# Designing a nanobody against a Streptomyces peptidase inhibitor family I36 protein

The target was a peptidase inhibitor family I36 protein from Streptomyces zaomyceticus.

Target sequence: MPWPPLAALAALTAAGLGLSTFLNGPDEPPASTAAGYERCAPRFVCFFSGSGGRGEMCAWEHDDAVWSEGDRACDWARKAAPRSVFDNGGADPKGFVHVAHFAANDFEDALGCVPRGARRDLALARPITSHIWATDC

Starting nanobody, numbered sequentially along the chain: EVQLVESGGGLVQTGDSLRLSCAASGSTLNIKSYAWFRQAPGKQRELVARVFIAGFTIYADFAKVRFTISRDTAKQTVYLQMSSLRPEDTAVYYCAVKKNGKTYWGQGTQVTVSS

In silico complex, binder last:
Amino acid sequence: MPWPPLAALAALTAAGLGLSTFLNGPDEPPASTAAGYERCAPRFVCFFSGSGGRGEMCAWEHDDAVWSEGDRACDWARKAAPRSVFDNGGADPKGFVHVAHFAANDFEDALGCVPRGARRDLALARPITSHIWATDC
Amino acid sequence: EVQLVESGGGLVQTGDSLRLSCAASGSTLNIKSYAWFRQAPGKQRELVARVFIAGFTIYADFAKVRFTISRDTAKQTVYLQMSSLRPEDTAVYYCAVKKNGKTYWGQGTQVTVSS
Repeated sequence: MPWPPLAALAALTAAGLGLSTFLNGPDEPPASTAAGYERCAPRFVCFFSGSGGRGEMCAWEHDDAVWSEGDRACDWARKAAPRSVFDNGGADPKGFVHVAHFAANDFEDALGCVPRGARRDLALARPITSHIWATDC
Repeated sequence: EVQLVESGGGLVQTGDSLRLSCAASGSTLNIKSYAWFRQAPGKQRELVARVFIAGFTIYADFAKVRFTISRDTAKQTVYLQMSSLRPEDTAVYYCAVKKNGKTYWGQGTQVTVSS
């Protein structure tokens, strides 16, 4: 009753190190994320209904105390919380290059502050109704 | 439960600078922001600047270039540095804090800018 040593895993031999050769580092490359955010023109802050700069976009060059009104109304934001943001703002000698955003009109009920150049998913899906360019984050 | 005392107002001329102070005393726990507001005769009270405990600062458009809000945490004091003052800056200036969803107001300090 001699059992053969089961080098049946000798087939393992071929698999050895080479099997991880399908190392396709899944480069979710910055390009795909950048393409979503590329819609945000320089000097604007842009909020998106999807993560990673995807979905519907609203864009502002200036402050907006009431997103639901005016020439720059952000209609989709009445029904869906923004999921991502890109502060593509330009330089400012006084440092108004960051974006504070709020759950209530007129810059009330602060939710967060987005640094200049930041591309950020918004962790909690909270309605946003106003934003303002701010110093210091 | 929190008391605010403004000081530093007065009569100044166009182009002058002025620094307002607001000392906070009493229960300062859970303060979320410090702010300056102003009210000119016959107008509604309006925000000038607000500094949030989280660190960021916002300004009304008229204040973004000429005014600076700051805090001295050790003294529980908030300041408004005003420069290049204009007659339209004439108002009573109020300190405010937001704590537990409620706004607390100081008595106000008069700023008058003559031409």

All structures and binding outcomes here were predicted by computation, and none was measured.

## Mutant 1: T57->H

The binder's T57, in CDR2, made a backbone-to-backbone hydrogen bond with target T135. With T57->H, the nanobody was predicted to outperform the starting design, and it became the parent sequence for the next change.

H57 kept the backbone bond, and it also lay against target D136 and hydrogen-bonded to it. Next door, the binder's F56 gained a backbone bond to D136. A longer polar side chain probably suited this acidic neighbor better than a short threonine did.

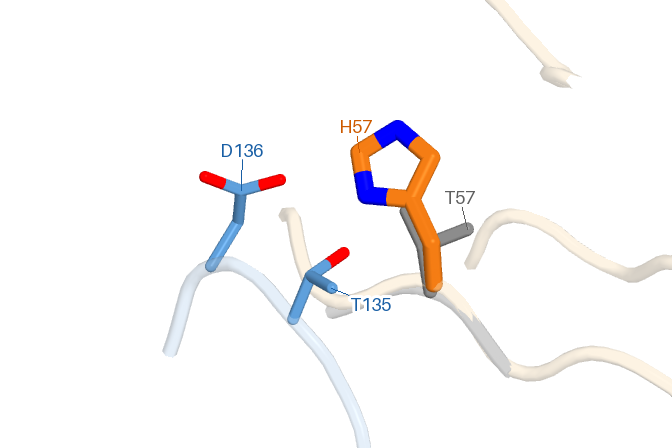
T57->H beside target T135 and D136, with the old side chain in gray, the new one in orange and the target's residues in blue. The close-ups each come from a single predicted structure, whose polar contacts are dashed; some don't hold up in repeat predictions, and the text doesn't count them.

## Mutant 2: F56->L

The binder's F56, also in CDR2, rested against target A100 and C113, besides making that backbone bond to D136. The complex bearing F56->L was modelled as tighter than the parent's, so the change was carried forward.

L56 retained only the A100 contact. The binder's H57 gained a backbone hydrogen bond to D136, while giving up its T135 bond and its packing against D136. Leucine may have fitted this hydrophobic spot more comfortably than a rigid ring, although the contacts alone did not explain the gain.

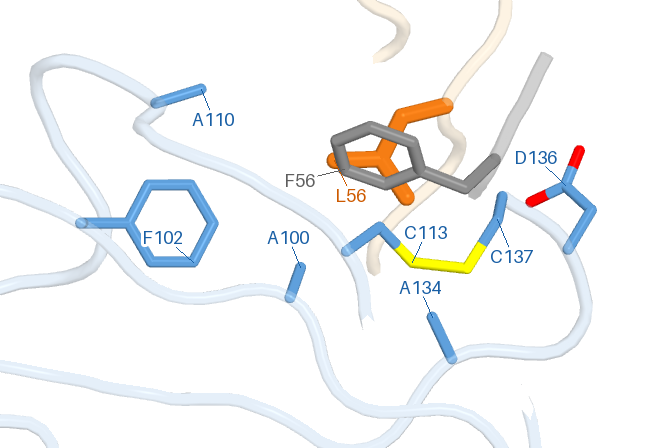
F56->L among target residues including A100, F102, C113 and D136.

## Mutant 3: I58->P

In the parent sequence, the CDR2 residue I58 nestled against target F102, F107 and I132. The way I read the prediction, I58->P was a large loss for binding, and it was dropped.

The mutant could not be placed reliably on the target. Proline has less hydrophobic reach than isoleucine, restricts the backbone and lacks an amide hydrogen, so it could have spoiled both the packing and the local shape of CDR2.

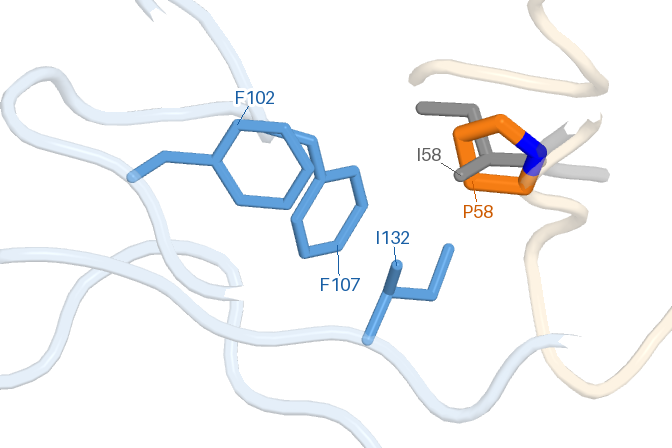
I58->P with target F102, F107 and I132.

## Mutant 4: L56->A

The binder's L56 sat against A100, on one of the target's strands. With L56->A installed, the nanobody was predicted to be a far inferior binder, so leucine stayed.

A56 only grazed target A100, C113 and D136. The binder's H57 went back to its earlier arrangement with T135 and D136, and its I58 lost contact with target F102. Taken with mutant 2, this suggested a preferred size at position 56: phenylalanine was perhaps a little bulky, but a methyl group was much too small.

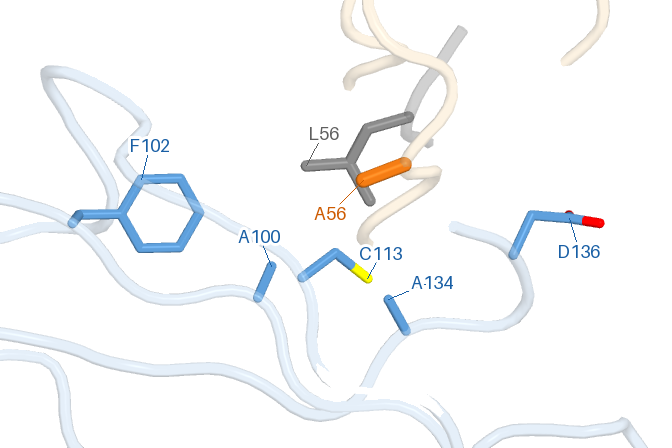
L56->A near target A100, F102, C113, A134 and D136.

## Mutant 5: R50->K

The binder's R50, in CDR2, formed a salt bridge with E108 in an acidic loop of the target. According to the prediction, the R50->K mutant bound about as well as the parent sequence, which was retained.

K50 made the same salt bridge. Both side chains are long, flexible and positively charged, so either could presumably deliver a charge to the glutamate.

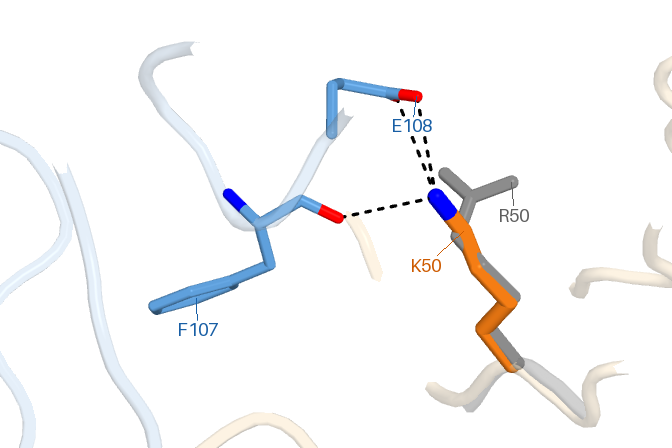
R50->K beside target F107 and E108.

## Mutant 6: G55->V/I58->D

Both changes were in CDR2, where G55 just brushed target D136 and I58 lay against target F102, F107 and I132. The G55->V/I58->D mutant showed greatly reduced predicted binding and was discarded.

No dependable binding arrangement emerged. Aspartate would put a charge against a hydrophobic patch, which is usually costly, while valine could strain a backbone shape that glycine adopts easily. Neither change was tried alone, so the blame could not be divided.

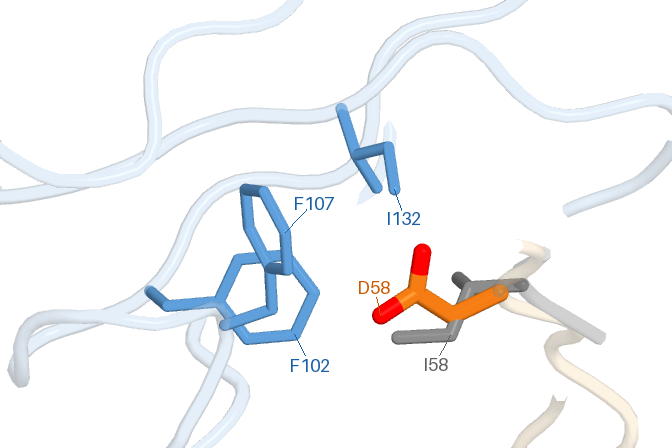
I58->D with target F102, F107 and I132, shown with the mutant laid onto the earlier design's pose.

## Mutant 7: G55->A

Here the binder's G55, with its glancing contact to target D136, was changed on its own. With G55->A, the nanobody was predicted to roughly match the parent sequence, and glycine was kept.

A55 was just as marginal to the interface. There seemed to be room for a methyl group but little for it to gain. This did not settle whether the larger valine would have fitted.

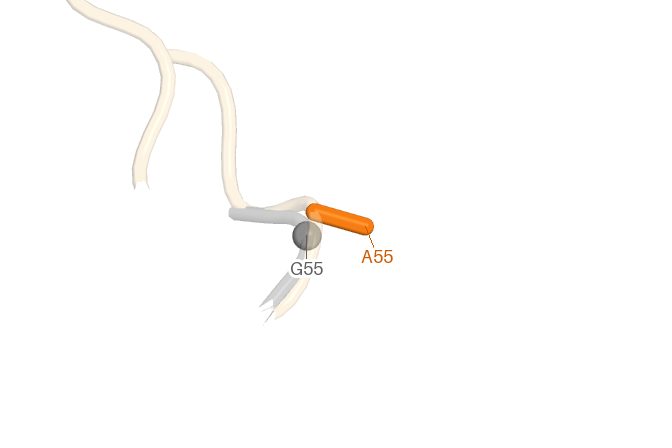
G55->A, with no target residue close enough to be drawn.

## Mutant 8: R50->K/I58->L

The binder's R50 paired with target E108, and its I58 contacted target F102, F107 and I132. The complex bearing R50->K/I58->L was predicted to be looser than the parent's, and the pair was not adopted.

K50 preserved the salt bridge, while L58 reached F102 and I132 but missed F107. Since R50->K alone had been neutral in this same parent, I58->L was the likely cause. Leucine is the same size as isoleucine but branches farther from the backbone, so the patch apparently selected for shape as well as hydrophobicity.

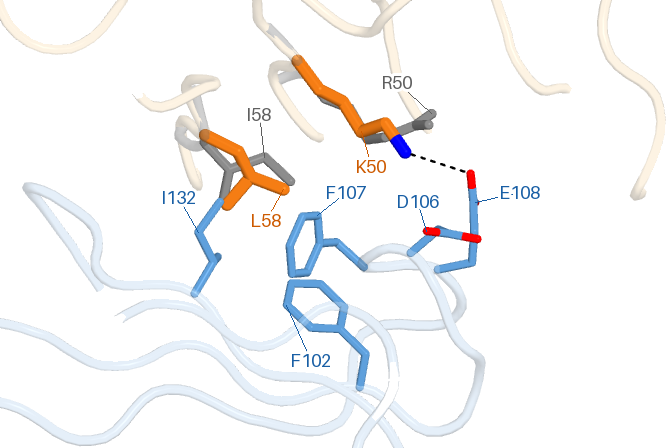
R50->K/I58->L with target F102, D106, F107, E108 and I132.

## Mutant 9: T103->Y

The binder's T103, in CDR3, had no persistent contact with the target. As I read the model, T103->Y was a gain for binding, and this mutant became the parent sequence.

Y103 leaned against target E108 and hydrogen-bonded to it. Tyrosine offers a broad ring and a hydroxyl much farther from the backbone than threonine's. That reach probably let an idle position join the binder's R50 and K98 in engaging the glutamate.

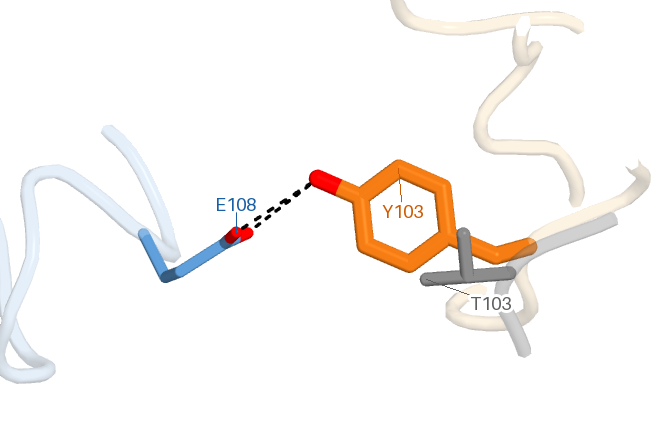
T103->Y next to target E108.

## Mutant 10: F52->T

The ring of the binder's F52, in CDR2, lay against target F102 and A110. With F52->T in place, the nanobody was expected to be an inferior binder, so the change was rejected.

T52 made no lasting contact with the target. Elsewhere, the binder's R50 gained a hydrogen bond to the backbone of target F107, and its L56 reached target F102. These additions apparently could not replace a large aromatic side chain covering a hydrophobic surface.

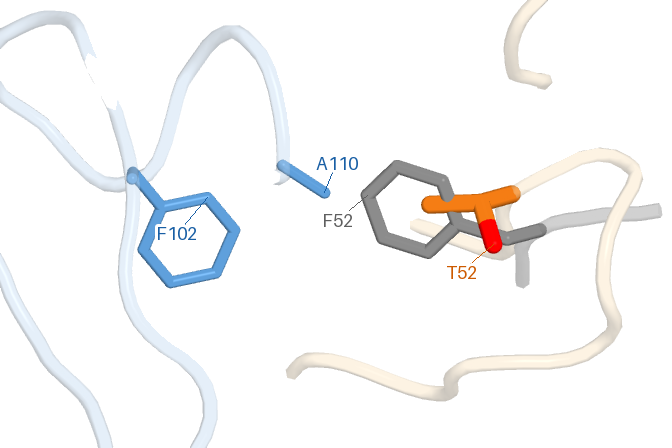
F52->T with target F102 and A110.

## Mutant 11: R50->K/A54->M

In the binder's CDR2, R50 held its salt bridge to target E108, while A54 had no regular partner on the target. According to the prediction, the R50->K/A54->M mutant bound better than the parent sequence, and both changes were carried forward.

K50 kept the salt bridge and added a hydrogen bond to the backbone of target F107. M54 remained out of steady contact. The new bond may have helped, but R50->K had been neutral in an earlier parent and A54->M was never tried alone, so the credit belonged to the pair.

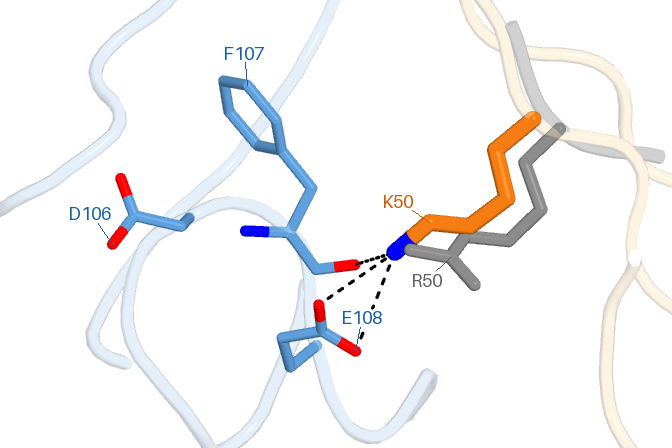
The R50->K change of this mutant, with target D106, F107 and E108.

## Mutant 12: K50->H

The binder's K50 now engaged both the charge of target E108 and the backbone of target F107. The K50->H mutant showed sharply reduced binding in the prediction, and lysine stayed.

H50 lost both interactions and found no stable replacement. Histidine is shorter than lysine or arginine and mostly uncharged at neutral pH, so it probably lacked both the reach and the charge for this loop.

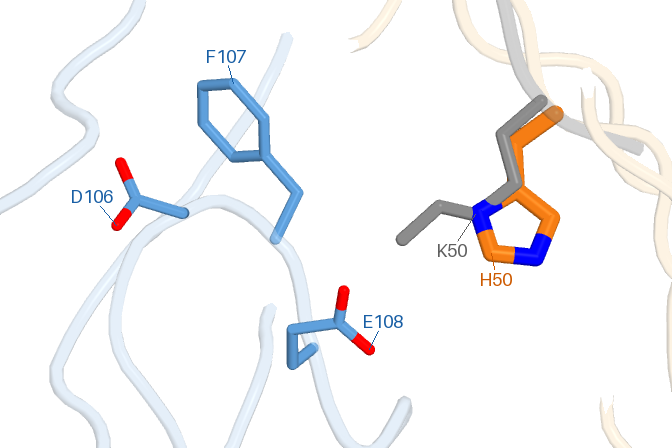
K50->H near target D106, F107 and E108.

## Mutant 13: H57->K

The binder's H57 hydrogen-bonded to target D136 through both backbone and side-chain interactions. With H57->K, the nanobody was predicted to be about level with the parent sequence, so histidine was retained.

K57 only skimmed target A134. The binder's L56 gained contact with target F102, while its K98 lost a salt bridge with target D109. The D136 bonds therefore looked dispensable. Perhaps the new packing compensated, or a positive charge near an aspartate was useful even without direct contact.

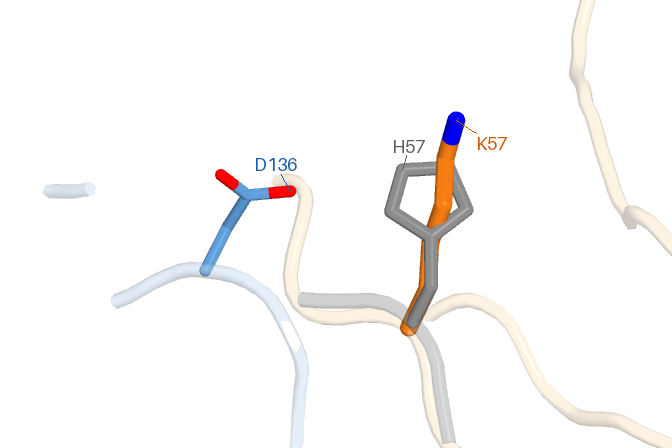
H57->K with target D136.

## Mutant 14: F52->A

The binder's F52 still covered target F102 and A110. The complex bearing F52->A was modelled as far looser than the parent's, and the change was discarded.

Like threonine before it, A52 failed to hold any contact. The binder also lost the H57 backbone bond to target D136, the I58 contact with target F107 and the Y103 packing against target E108, while its V65 gained a backbone bond to target K94. Such scattered losses suggested that the ring helped seat the surrounding interface.

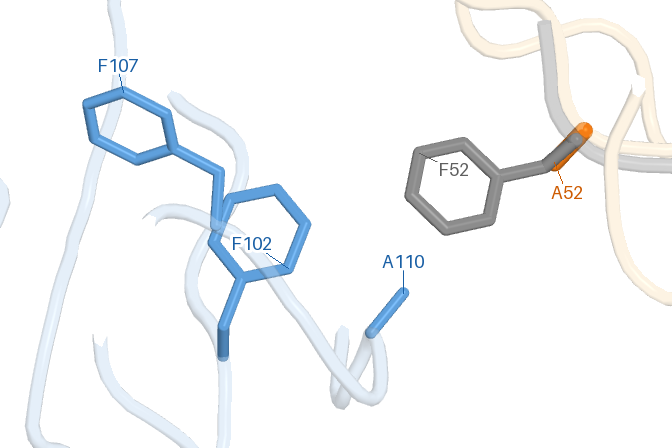
F52->A with target F102, F107 and A110.

## Mutant 15: Y59->M

The binder's Y59, in CDR2, rested against F96 in a target loop. By my reading of the prediction, Y59->M was a major loss for binding, so tyrosine stayed.

M59 still touched F96, but the binder's H57 lost its hydrogen bonds to target D136. Mutant 13 had shed those bonds without a penalty, so the contacts did not fully explain the drop. A flat, rigid ring may have supported this part of the interface better than a flexible methionine.

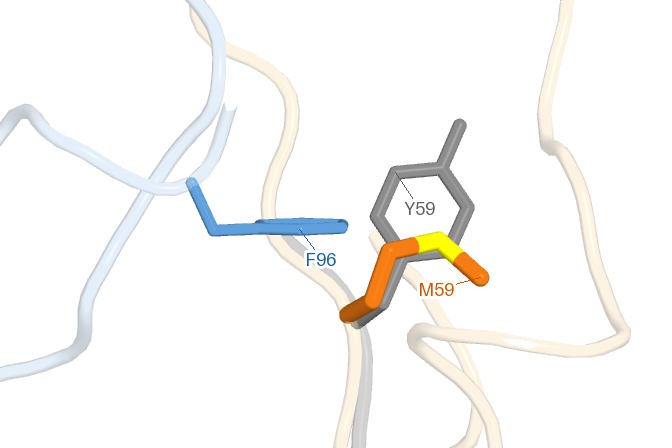
Y59->M beside target F96.

## Mutant 16: K50->Y

The binder's K50 was again bonded to target E108 and the backbone of target F107. With K50->Y installed, the nanobody was predicted to be a much poorer binder, and the parent sequence stood.

The model gave no trustworthy placement for this mutant. Tyrosine removed the positive charge and may also have crowded the site. Together with the histidine result, this pointed to a need for a long, flexible cation.

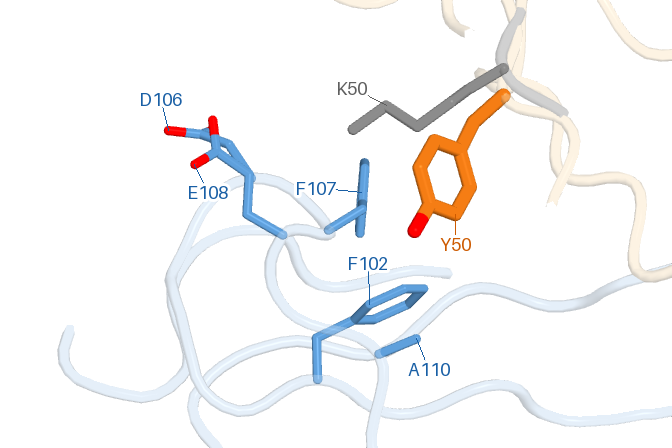
K50->Y among target F102, D106, F107, E108 and A110.

## The final design and what the predictions favor

The best design was mutant 11, carrying R50->K/A54->M/F56->L/T57->H/T103->Y. It was predicted to bind far better than the starting nanobody, with a confidently modelled interface.

Final sequence: EVQLVESGGGLVQTGDSLRLSCAASGSTLNIKSYAWFRQAPGKQRELVAKVFIMGLHIYADFAKVRFTISRDTAKQTVYLQMSSLRPEDTAVYYCAVKKNGKYYWGQGTQVTVSS

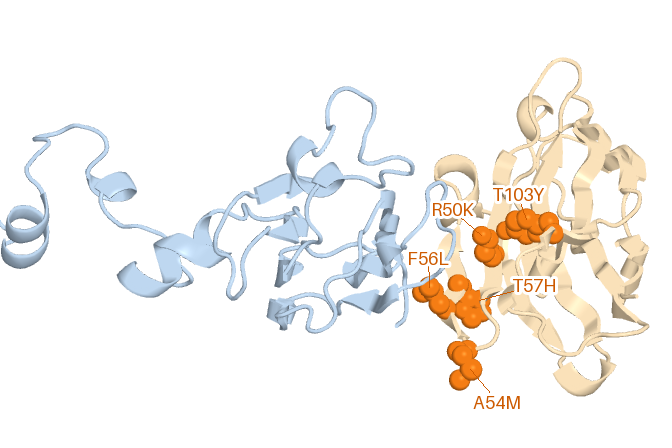
The whole final complex, with the target in pale blue, the binder in pale orange and the side chains that differ from the start as orange spheres.

The predictions favored a well-fitted hydrophobic face on the binder's CDR2. That meant phenylalanine at 52 against target F102 and A110, leucine at 56 against target A100, isoleucine at 58 against target F102, F107 and I132, and tyrosine at 59 against target F96.

Beside this face, target E108 called for lysine or arginine at binder position 50 and rewarded tyrosine at 103. The binder's K98 also paired with target E108 and D109, and its framework K64 with target D63, though neither lysine was varied. Binder position 57 accepted histidine or lysine, and 55 accepted glycine or alanine.

The changes to avoid, according to the predictions, were small side chains at binder positions 52 and 56, uncharged rings at 50 and methionine at 59. Position 58 was best left alone, since every mutant that altered it fared worse, even the one with leucine.